Student: The target is an anti-sigma factor antagonist from bacteria, and the binder is a nanobody.
Target sequence: MDIRSAGDVKIPVIIPRVDAHTAKEVEAKLNDLVNGGSKRIVCDFSQNDYISSAGLRVFLQMLKIMQKSGGKIVLCSLKPQVKEVFDMAGFSQLFRIFDTEEDAVKEL
Starting nanobody: QVQLVETGGGLVQPGGSLRLSCTASGFLLEFFDPTWYRQAPGKQRELVAVISSEDGSTNYTDSVRGRFTISRDNTKNMVYLQMNSLKPEDTAVYYCNVDLISSWGQGTQVTVSS

Predicted starting complex, target first:
Amino acid sequence: MDIRSAGDVKIPVIIPRVDAHTAKEVEAKLNDLVNGGSKRIVCDFSQNDYISSAGLRVFLQMLKIMQKSGGKIVLCSLKPQVKEVFDMAGFSQLFRIFDTEEDAVKEL
Amino acid sequence: QVQLVETGGGLVQPGGSLRLSCTASGFLLEFFDPTWYRQAPGKQRELVAVISSEDGSTNYTDSVRGRFTISRDNTKNMVYLQMNSLKPEDTAVYYCNVDLISSWGQGTQVTVSS
Repeated sequence: MDIRSAGDVKIPVIIPRVDAHTAKEVEAKLNDLVNGGSKRIVCDFSQNDYISSAGLRVFLQMLKIMQKSGGKIVLCSLKPQVKEVFDMAGFSQLFRIFDTEEDAVKEL
Repeated sequence: QVQLVETGGGLVQPGGSLRLSCTASGFLLEFFDPTWYRQAPGKQRELVAVISSEDGSTNYTDSVRGRFTISRDNTKNMVYLQMNSLKPEDTAVYYCNVDLISSWGQGTQVTVSS
């Protein structure tokens, strides 16, 4: 999973398929960012085609961690089918979701 | 829309039992920690029971421990409160809620009277 930076904003590029198998890798990488002191994270979903319930749980856990630490985590560039999964789970009310990385970085 | 609907309340004699249900819609309850609260007239809303989405562990306020049991059915998107050995002090409107989603239902009235 590639990670880009824009100043102090970290931009993990979410892998095409986040399922029960790959969700652990995504979780480990996101935890590394937080343990490294990152306070501003923009998750780029532009390459993500699929997310399972295990994947959703990873992002919810990261939201809780960032809220406790005073940091921020936002999402951008969700494809319509992935956005629908977030909507059905009720996650669209919890996460700030932007159309583009540029908009997301601007709001952090 | 996000909605939580409480059912199962009623009038019961001391020592009786009721089972409350909470149906969630617009979100998947399995990702959250469902919590039962209650509010008696003129009192603050208080936590009654919570069940963790992480490990299924439960916690209860002292006044209900051993008498109430919280449980969940993720396939039905529901959480329950089994209330046994009911006392007049349990009289309240009971609510279910989840942290991180700020949506309260109308609650369900439980009245325990001799």
Every structure here is computed, and so is every verdict on binding; nothing was measured. Residues are numbered sequentially along each chain. The first mutant has one mutation, S to N at position 52, in the second binding loop (CDR2). What is its effect on affinity for the target?

Tutor: Predicted affinity increases, so this mutant becomes the current lead. The contacts don't explain it: neither the old serine nor the new asparagine has a lasting contact with the target in the models.

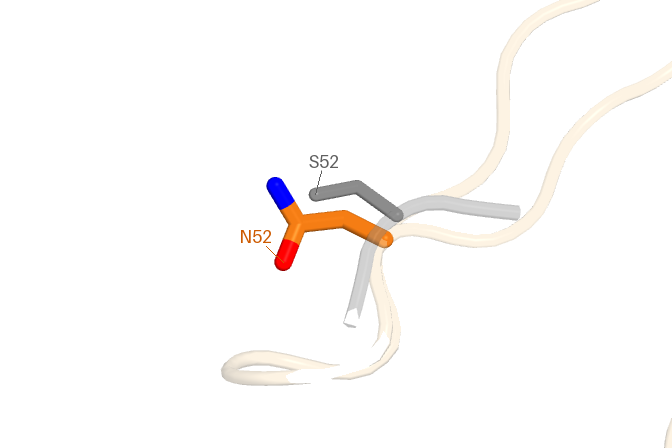
Close-up of S to N at position 52, with the old side chain in gray and the new one in orange; target residues would be blue, but none is close enough to be drawn. Here and below, any dashes link polar atoms that lie close in one sampled model; the discussion ignores those that don't recur across predictions.

Student: Next is F to V at position 31, in the first loop (CDR1). Compared with the current lead, has binding improved?

Tutor: Yes, binding is predicted to improve, and the mutation is carried forward. F31 lies against the target's S53, L56, R57, A89 and F91. V31 keeps only L56, R57 and F91, but polar contacts appear around it: the binder's E30 hydrogen-bonds to the target's S53, the binder's S53 to the target's R57, and the binder's E54 forms a salt bridge with the target's K24. A plausible inference is that the smaller side chain leaves room for them.

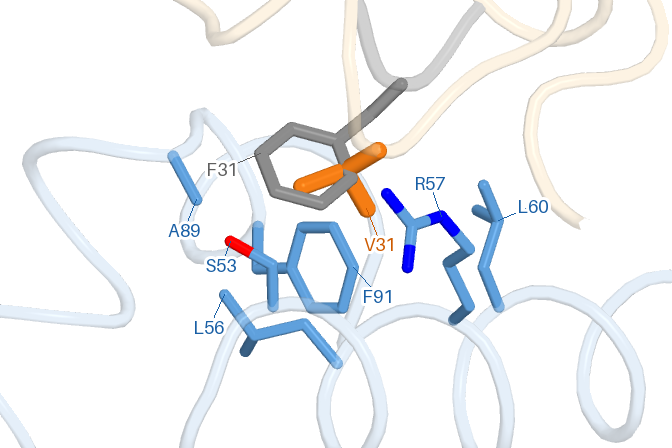
Close-up of F to V at position 31, with the target's S53, L56, R57, L60, A89 and F91.

Student: Now four mutations together: E to V at position 30, V to L at position 31, F to Y at position 32, and L to Q at position 100 in the third loop (CDR3). Does that leave the binder better or worse than the current lead?

Tutor: Far worse, by prediction, so the lead stays. The model finds no placement on the target it can trust, which leaves no new contacts to read. In the lead, E30 bonds to the target's S53 and R57, V31 sits on L56, R57 and F91, F32 on L60, F91 and L94, and L100 on L60 and K64. One likely factor is that valine at 30 has no polar group to offer S53, but four simultaneous changes can't be separated.

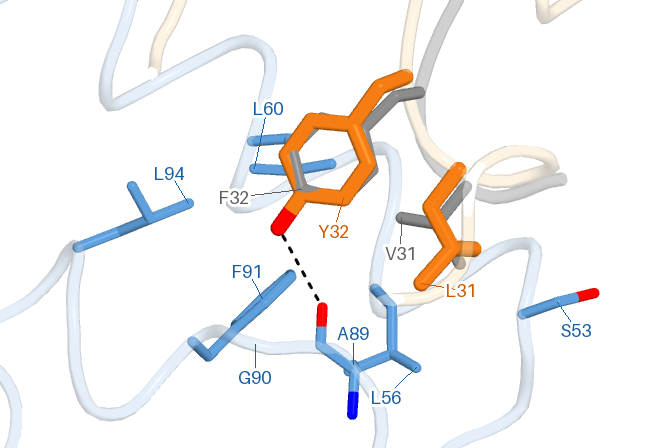
Close-up of V to L at position 31 and F to Y at position 32, with the target's S53, L56, L60, A89, G90, F91 and L94.

Student: The next mutant pairs F to W at position 27, in CDR1, with L to D at position 100. Is it a weaker or a stronger partner?

Tutor: Much weaker, the predictions suggest, and the lead is unchanged. Again there is no trustworthy placement. F27 only grazes the target's M88, A89 and G90, while L100 rests on L60 and K64. Aspartate probably suits the greasy L60 poorly, being small and charged, though the tryptophan may share the blame.

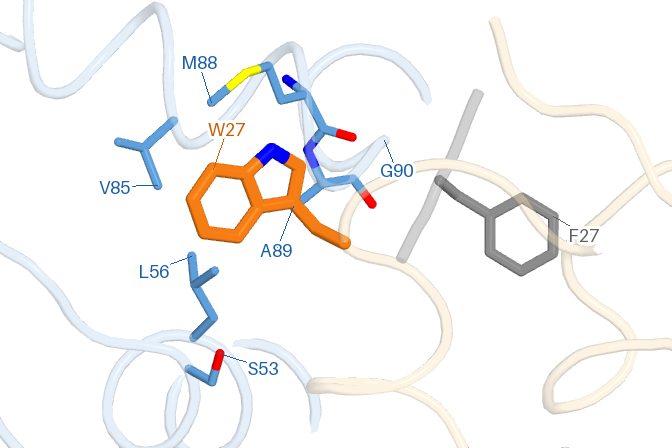
Close-up of F to W at position 27, laid onto the earlier design's pose, with the target's S53, L56, V85, M88, A89 and G90.

Student: The same two positions, with F to L at position 27 and L to M at position 100. Does this mutant bind more tightly or more loosely than the current lead?

Tutor: More tightly, according to the prediction, and it takes over as the lead. L27 grazes the same three target residues as F27 did. M100 keeps K64 and trades L60 for L63. Elsewhere V31 gains contact with the target's S53, while the binder's D99 loses its contact with K64. Methionine, like leucine, is greasy enough for this spot, but the contacts don't show which mutation helps.

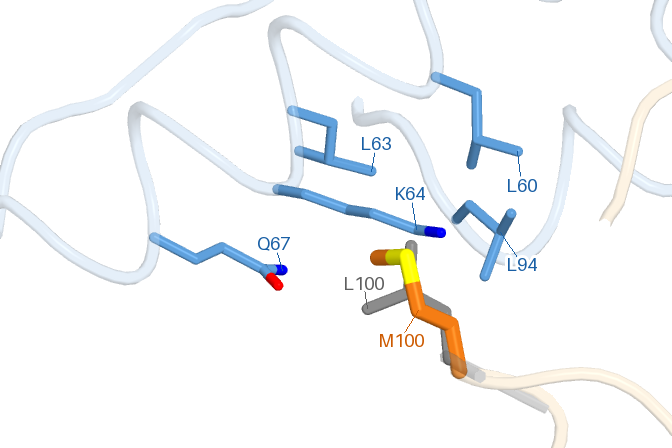
Close-up of L to M at position 100, with the target's L60, L63, K64, Q67 and L94.

Student: Then L to F at position 27 together with V to F at position 31. What happens to affinity?

Tutor: Predicted affinity decreases, and the lead stays. F27 still only grazes M88, A89 and G90. F31 touches everything V31 did, S53, L56, R57 and F91, and adds A89; M100 also reaches L60. What disappears is the hydrogen bond from the binder's E30 to the target's S53. That fits the idea that bulk at 31 disturbs its polar neighbors, although L27F came along too.

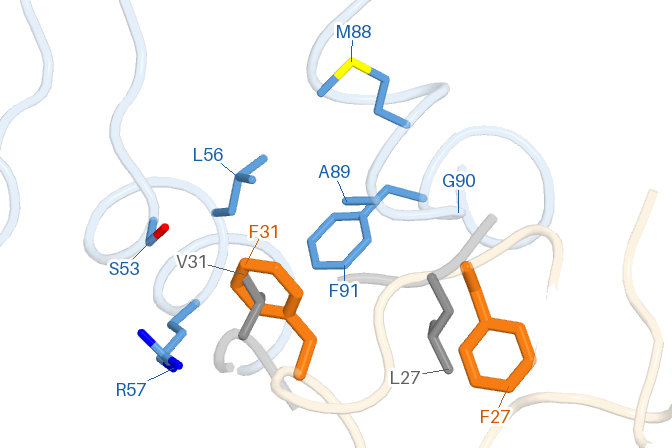
Close-up of V to F at position 31 and L to F at position 27, with the target's S53, L56, R57, M88, A89, G90 and F91.

Student: Next, G to Q at position 26 and F to Y at position 32, both in CDR1. Has binding improved over the current lead?

Tutor: No, predicted binding is on a par, so the lead is kept. Q26 skims D87, M88, A89 and G90 just as G26 did. Y32 holds on to L60, F91 and L94, and its side chain adds a hydrogen bond to the backbone of the target's A89. The backbones of L27 and L28 also gain bonds to the backbone of M88. Why these extras bring no predicted gain, the contacts don't say.

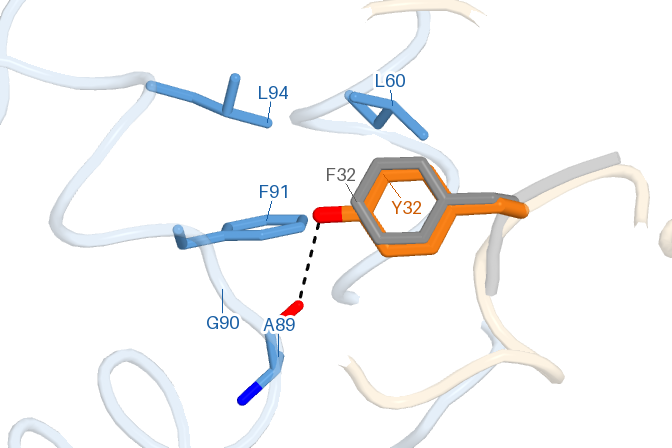
Close-up of F to Y at position 32, with the target's L60, A89, G90, F91 and L94.

Student: And G to Q at position 26 alone? Better or worse than the current lead?

Tutor: Far worse in the predictions; the lead stands. The glycine merely brushes D87, M88, A89 and G90, yet with glutamine there the model no longer settles on a believable placement. Glutamine is much bulkier than glycine, which may be awkward so close to the target. Since the previous pair held level, Y32 seems to offset the cost in this setting.

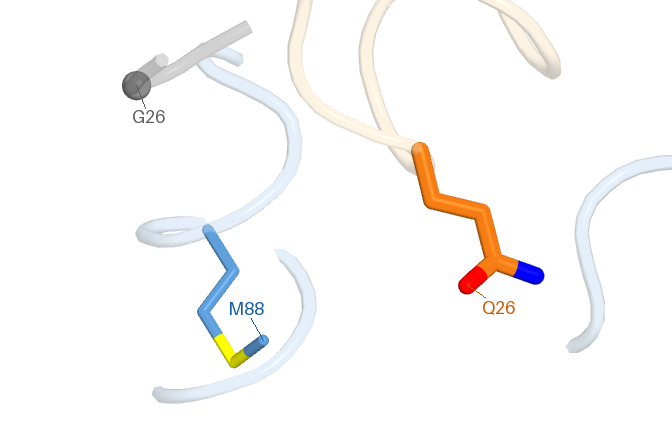
Close-up of G to Q at position 26, laid onto the earlier design's pose, with the target's M88.

Student: Now L to F at position 27, V to F at position 31 and M to V at position 100. Is this a weaker or a stronger partner?

Tutor: Far weaker, it is predicted, and the lead remains. No reliable placement emerges. In the lead, L27 skims M88, A89 and G90, V31 touches S53, L56, R57 and F91, and M100 covers L63 and K64. The first two mutations were already tried as a pair, with a milder predicted loss, so M100V appears to add harm in that setting. Valine is shorter than methionine and probably covers less of L63 and K64.

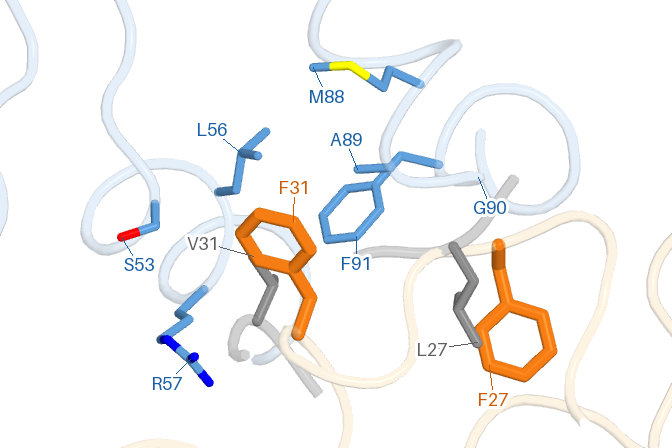
Close-up of V to F at position 31 and L to F at position 27, with the target's S53, L56, R57, M88, A89, G90 and F91.

Student: Next, G to Q at position 26, S to G at position 53 in CDR2, and D to E at position 99 in CDR3. Does it bind more tightly or more loosely?

Tutor: More tightly, as modelled, and it becomes the current lead. The backbone of Q26 now bonds to the backbone of the target's G90. G53 gives up the backbone hydrogen bond that S53 made to R57. E99 lies along K64 and forms a salt bridge with it, where D99 had only a glancing contact; glutamate has the same charge but is longer, which probably helps it reach. The binder's V2 also meets Q93, L27 bonds to M88 through backbones, and E54 rests on R57. G26Q alone did badly, so the gain depends on its partners, but which one matters isn't isolated.

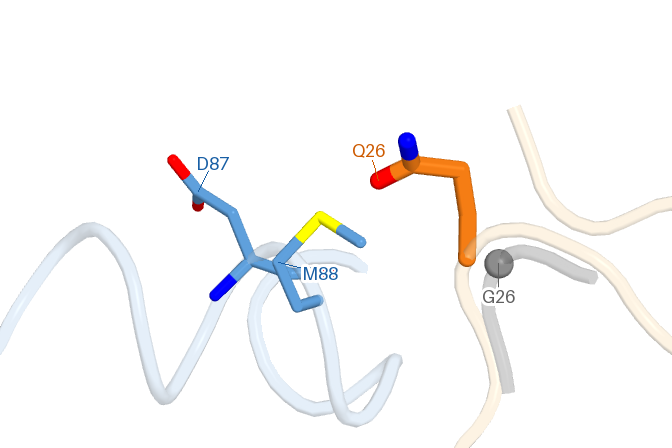
Close-up of G to Q at position 26, with the target's D87 and M88.

Student: Then L to D at position 28, E to Q at position 30 and F to W at position 32, all in CDR1. What is the effect on affinity?

Tutor: Predicted affinity drops sharply, and the lead stays put. The model loses its grip on where the binder sits. Before the change, L28 lies on A89 and shares a backbone bond with it, E30 touches and hydrogen-bonds to S53, and F32 covers L60, F91 and L94. A charged aspartate in place of greasy L28 is a likely problem, though not a proven culprit among three.

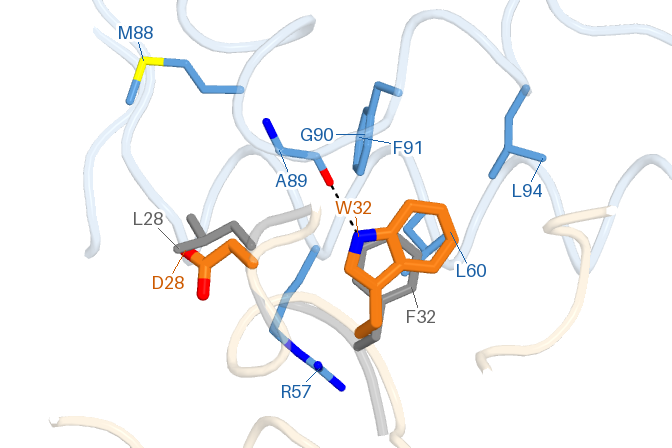
Close-up of F to W at position 32 and L to D at position 28, with the target's R57, L60, M88, A89, G90, F91 and L94.

Student: What about L to Y at position 28, V to Y at position 31 and N to K at position 52? Has binding improved over the current lead?

Tutor: No, it is predicted to decline badly, so nothing is carried forward. Once more, no dependable placement results. L28 had its contact with A89, V31 sat among S53, L56, R57 and F91 with a backbone bond to R57, and N52 just reached R57. Lysine at 52 would bring positive charge near the target's positive R57, a plausible source of repulsion, but the two tyrosines may matter as much.

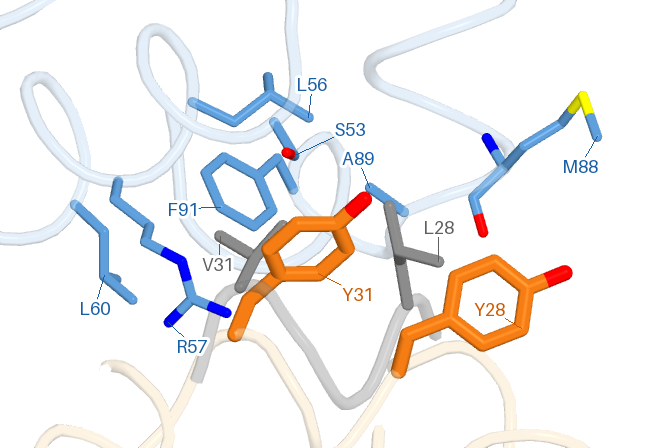
Close-up of V to Y at position 31 and L to Y at position 28, with the target's S53, L56, R57, L60, M88, A89 and F91.

Student: Four more together: G to V at position 53, E to M at position 54, M to I at position 100 and I to R at position 101. Better or worse?

Tutor: Much worse, on the predictions, and the lead holds. The binder's position on the target becomes uncertain. G53 had only a light touch on R57, E54 rested on R57, M100 covered L63 and K64, and I101 sat on L94. Arginine at 101 puts charge where a greasy side chain met greasy L94, which probably hurts; the other three can't be cleared.

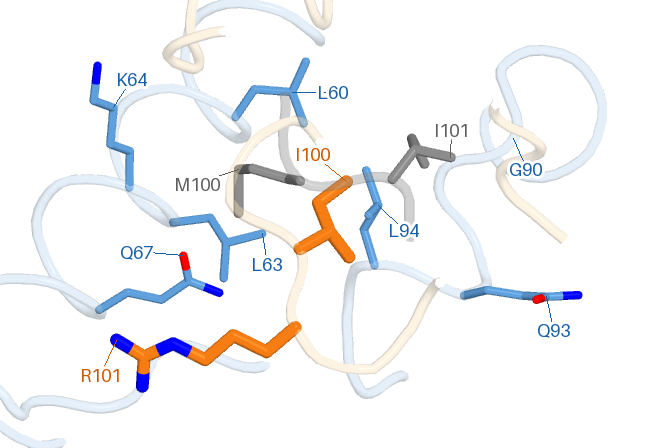
Close-up of M to I at position 100 and I to R at position 101, with the target's L60, L63, K64, Q67, G90, Q93 and L94.

Student: Now F to Y at position 32 by itself. Is the mutant a weaker or a stronger partner?

Tutor: Weaker, it is predicted, so F32 stays in the lead. Y32 keeps L60 and F91 and gains a side-chain hydrogen bond to the backbone of A89, but it loses L94. Three backbone-to-backbone bonds vanish as well: Q26 to G90, L27 to M88 and L28 to A89. The single new bond probably doesn't repay those losses.

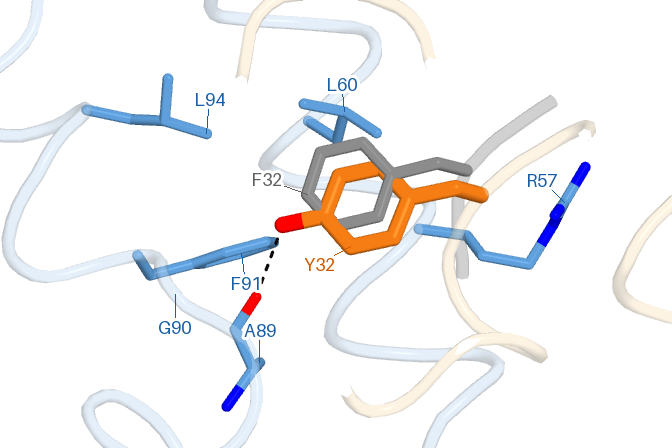
Close-up of F to Y at position 32, with the target's R57, L60, A89, G90, F91 and L94.

Student: The next mutant combines Q to R at position 26, L to I at position 29, F to Y at position 32 and E to L at position 54. Does it bind more tightly or more loosely than the current lead?

Tutor: More tightly, the predictions say, and all four mutations enter the lead. R26 loses the backbone bond to G90 and just skims its neighbors. Position 29 has no lasting contact before or after. Y32 now keeps L60, F91 and L94 while its side chain bonds to the backbone of A89, and its own backbone bonds to R57. L54 stays on R57 and adds the target's A54, a reasonable match of greasy with greasy. L28 gains M88 but gives up its backbone bond to A89. Y32 lost on its own, so its value seems to depend on its companions.

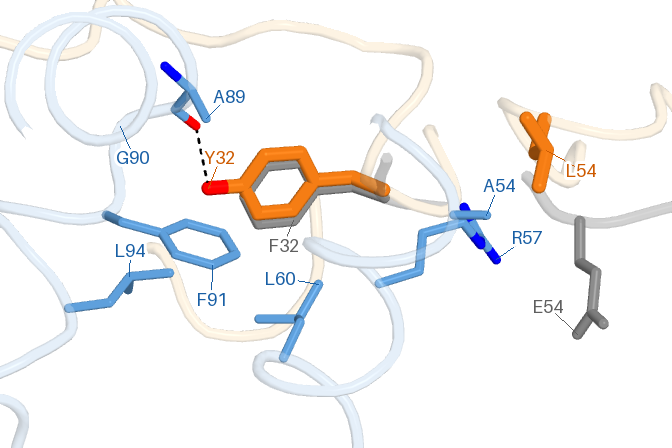
Close-up of F to Y at position 32 and E to L at position 54, with the target's A54, R57, L60, A89, G90, F91 and L94.

Student: Then L to I at position 28, Y to F at position 32, N to L at position 52 and E to I at position 99. What happens to affinity?

Tutor: Predicted affinity falls a long way, and the lead is kept. The model offers no placement worth reading. At stake were L28 on M88 and A89, Y32 with its bonds to R57 and A89 and its contacts with L60, F91 and L94, N52 close to R57, and E99 paired with K64. Isoleucine has no charge, so it can't replace that salt bridge, a likely but not isolated cost.

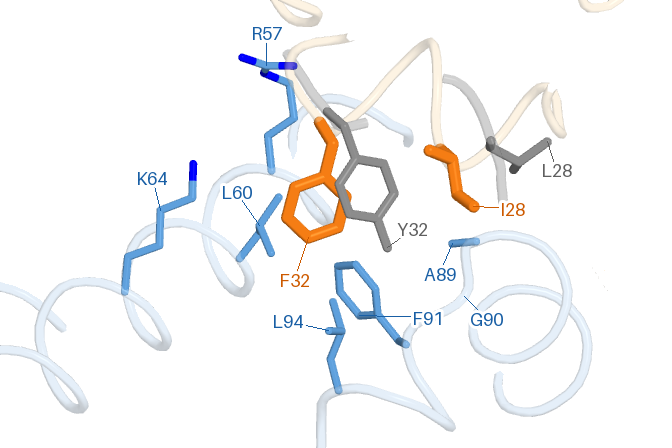
Close-up of Y to F at position 32 and L to I at position 28, laid onto the earlier design's pose, with the target's R57, L60, K64, A89, G90, F91 and L94.

Student: Next, L to M at position 27 and N to S at position 52. Has binding improved over the current lead?

Tutor: No, predicted binding declines, and both mutations are dropped. M27 brushes M88, A89 and G90 as L27 did, while S52 loses the light contact N52 had with R57. Further off, L28 loses M88, Y32 its backbone bond to R57, and L54 the target's A54. The pair can't be split, but S at 52 also ranked below N in the very first comparison.

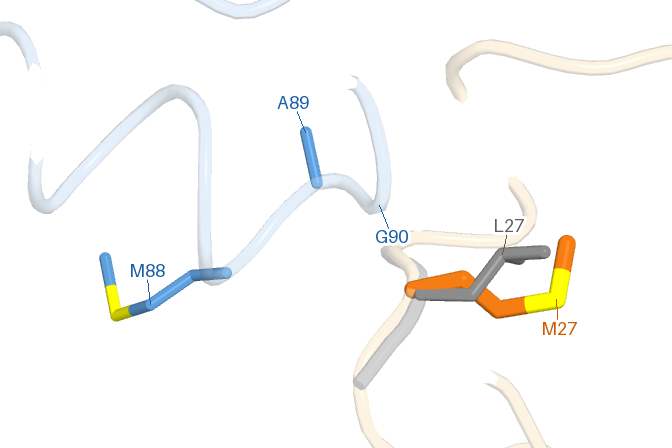
Close-up of L to M at position 27, with the target's M88, A89 and G90.

Student: A single mutation now, D to G at position 33, at the end of CDR1. Better or worse than the current lead?

Tutor: Far worse, by prediction, and D33 stays. The aspartate forms a salt bridge with the target's R57; glycine has no side chain to replace it and makes no lasting contact. The backbone bonds from V31 and Y32 to R57 go too, and L54 swaps the target's A54 for Q61. Losing the negative charge opposite R57 is the likeliest cause, and here only one residue changed.

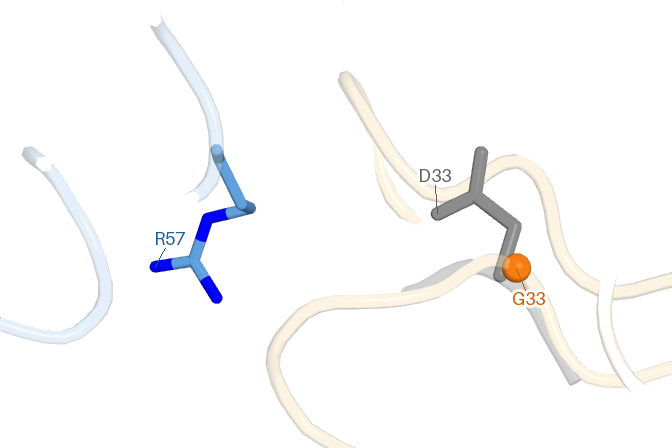
Close-up of D to G at position 33, with the target's R57.

Student: And L to S at position 28, again alone. Weaker or stronger?

Tutor: Far weaker, it is predicted, so the lead is unchanged. L28 lies snugly on M88 and A89, while S28 only grazes them. V31 also loses the target's S53, and E99's new contact with L60 doesn't make up for it. Serine is small and polar, so it probably can't fill the greasy role leucine has there.

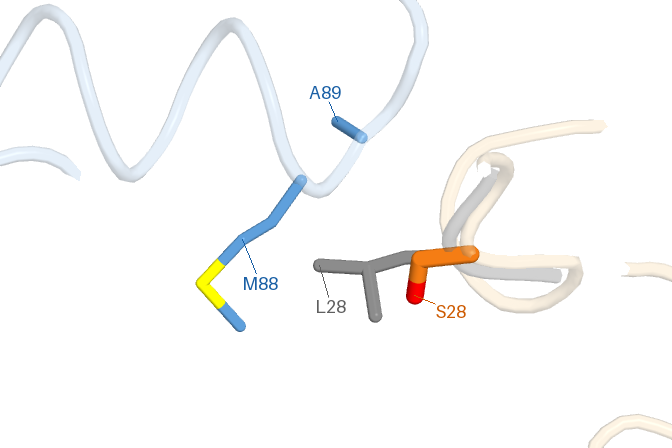
Close-up of L to S at position 28, with the target's M88 and A89.

Student: That was the last mutant. Which design is the overall best?

Tutor: The one that brought in R26, I29, Y32 and L54 together. It is predicted to bind far better than the starting nanobody, with a confidently modelled interface.
Final nanobody: QVQLVETGGGLVQPGGSLRLSCTASRLLIEVYDPTWYRQAPGKQRELVAVINGLDGSTNYTDSVRGRFTISRDNTKNMVYLQMNSLKPEDTAVYYCNVEMISSWGQGTQVTVSS

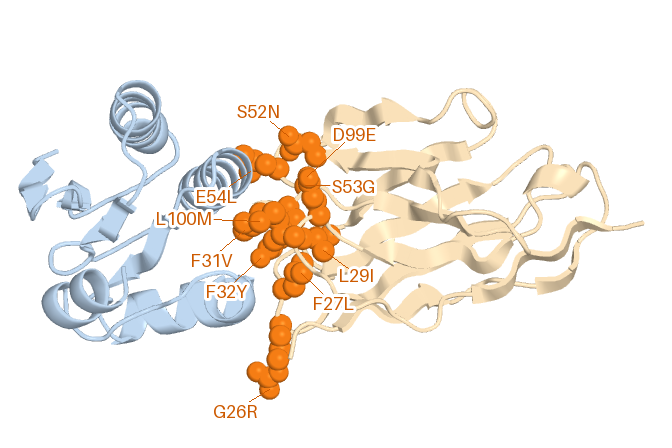
The whole final complex, with the target in pale blue, the binder in pale orange, and the side chains that differ from the start shown as orange spheres.

Student: So what does this target want from a binder?

Tutor: The predictions favor a greasy first loop with acids at its edges. Position 28 needs leucine against the target's M88 and A89: serine alone fails badly, and D, Y and I appear only in failing groups. Position 33 needs a negative charge for R57, also shown by a single mutation. Position 31 favors compact valine over phenylalanine, and position 32 an aromatic ring over L60, F91 and L94, with tyrosine paying off only in the right company.

In the third loop, the predictions favor a long, greasy methionine at 100 near L63, K64 and L94, isoleucine at 101 on L94, and glutamate at 99 for K64. The support for 99 and 101 comes only from grouped mutations. So does that for leucine at 54, beside the target's A54 and R57, and for keeping glutamate at 30, near S53 and R57. Asparagine at 52 helps for reasons the contacts don't reveal.

What to avoid, on these predictions, is polar or charged side chains on the greasy patch, loss of the acid facing R57, and extra bulk at 31. Position 26 is a caution: glutamine fails alone yet sits in a winning group, so a mutation is best judged in the background where it will be used.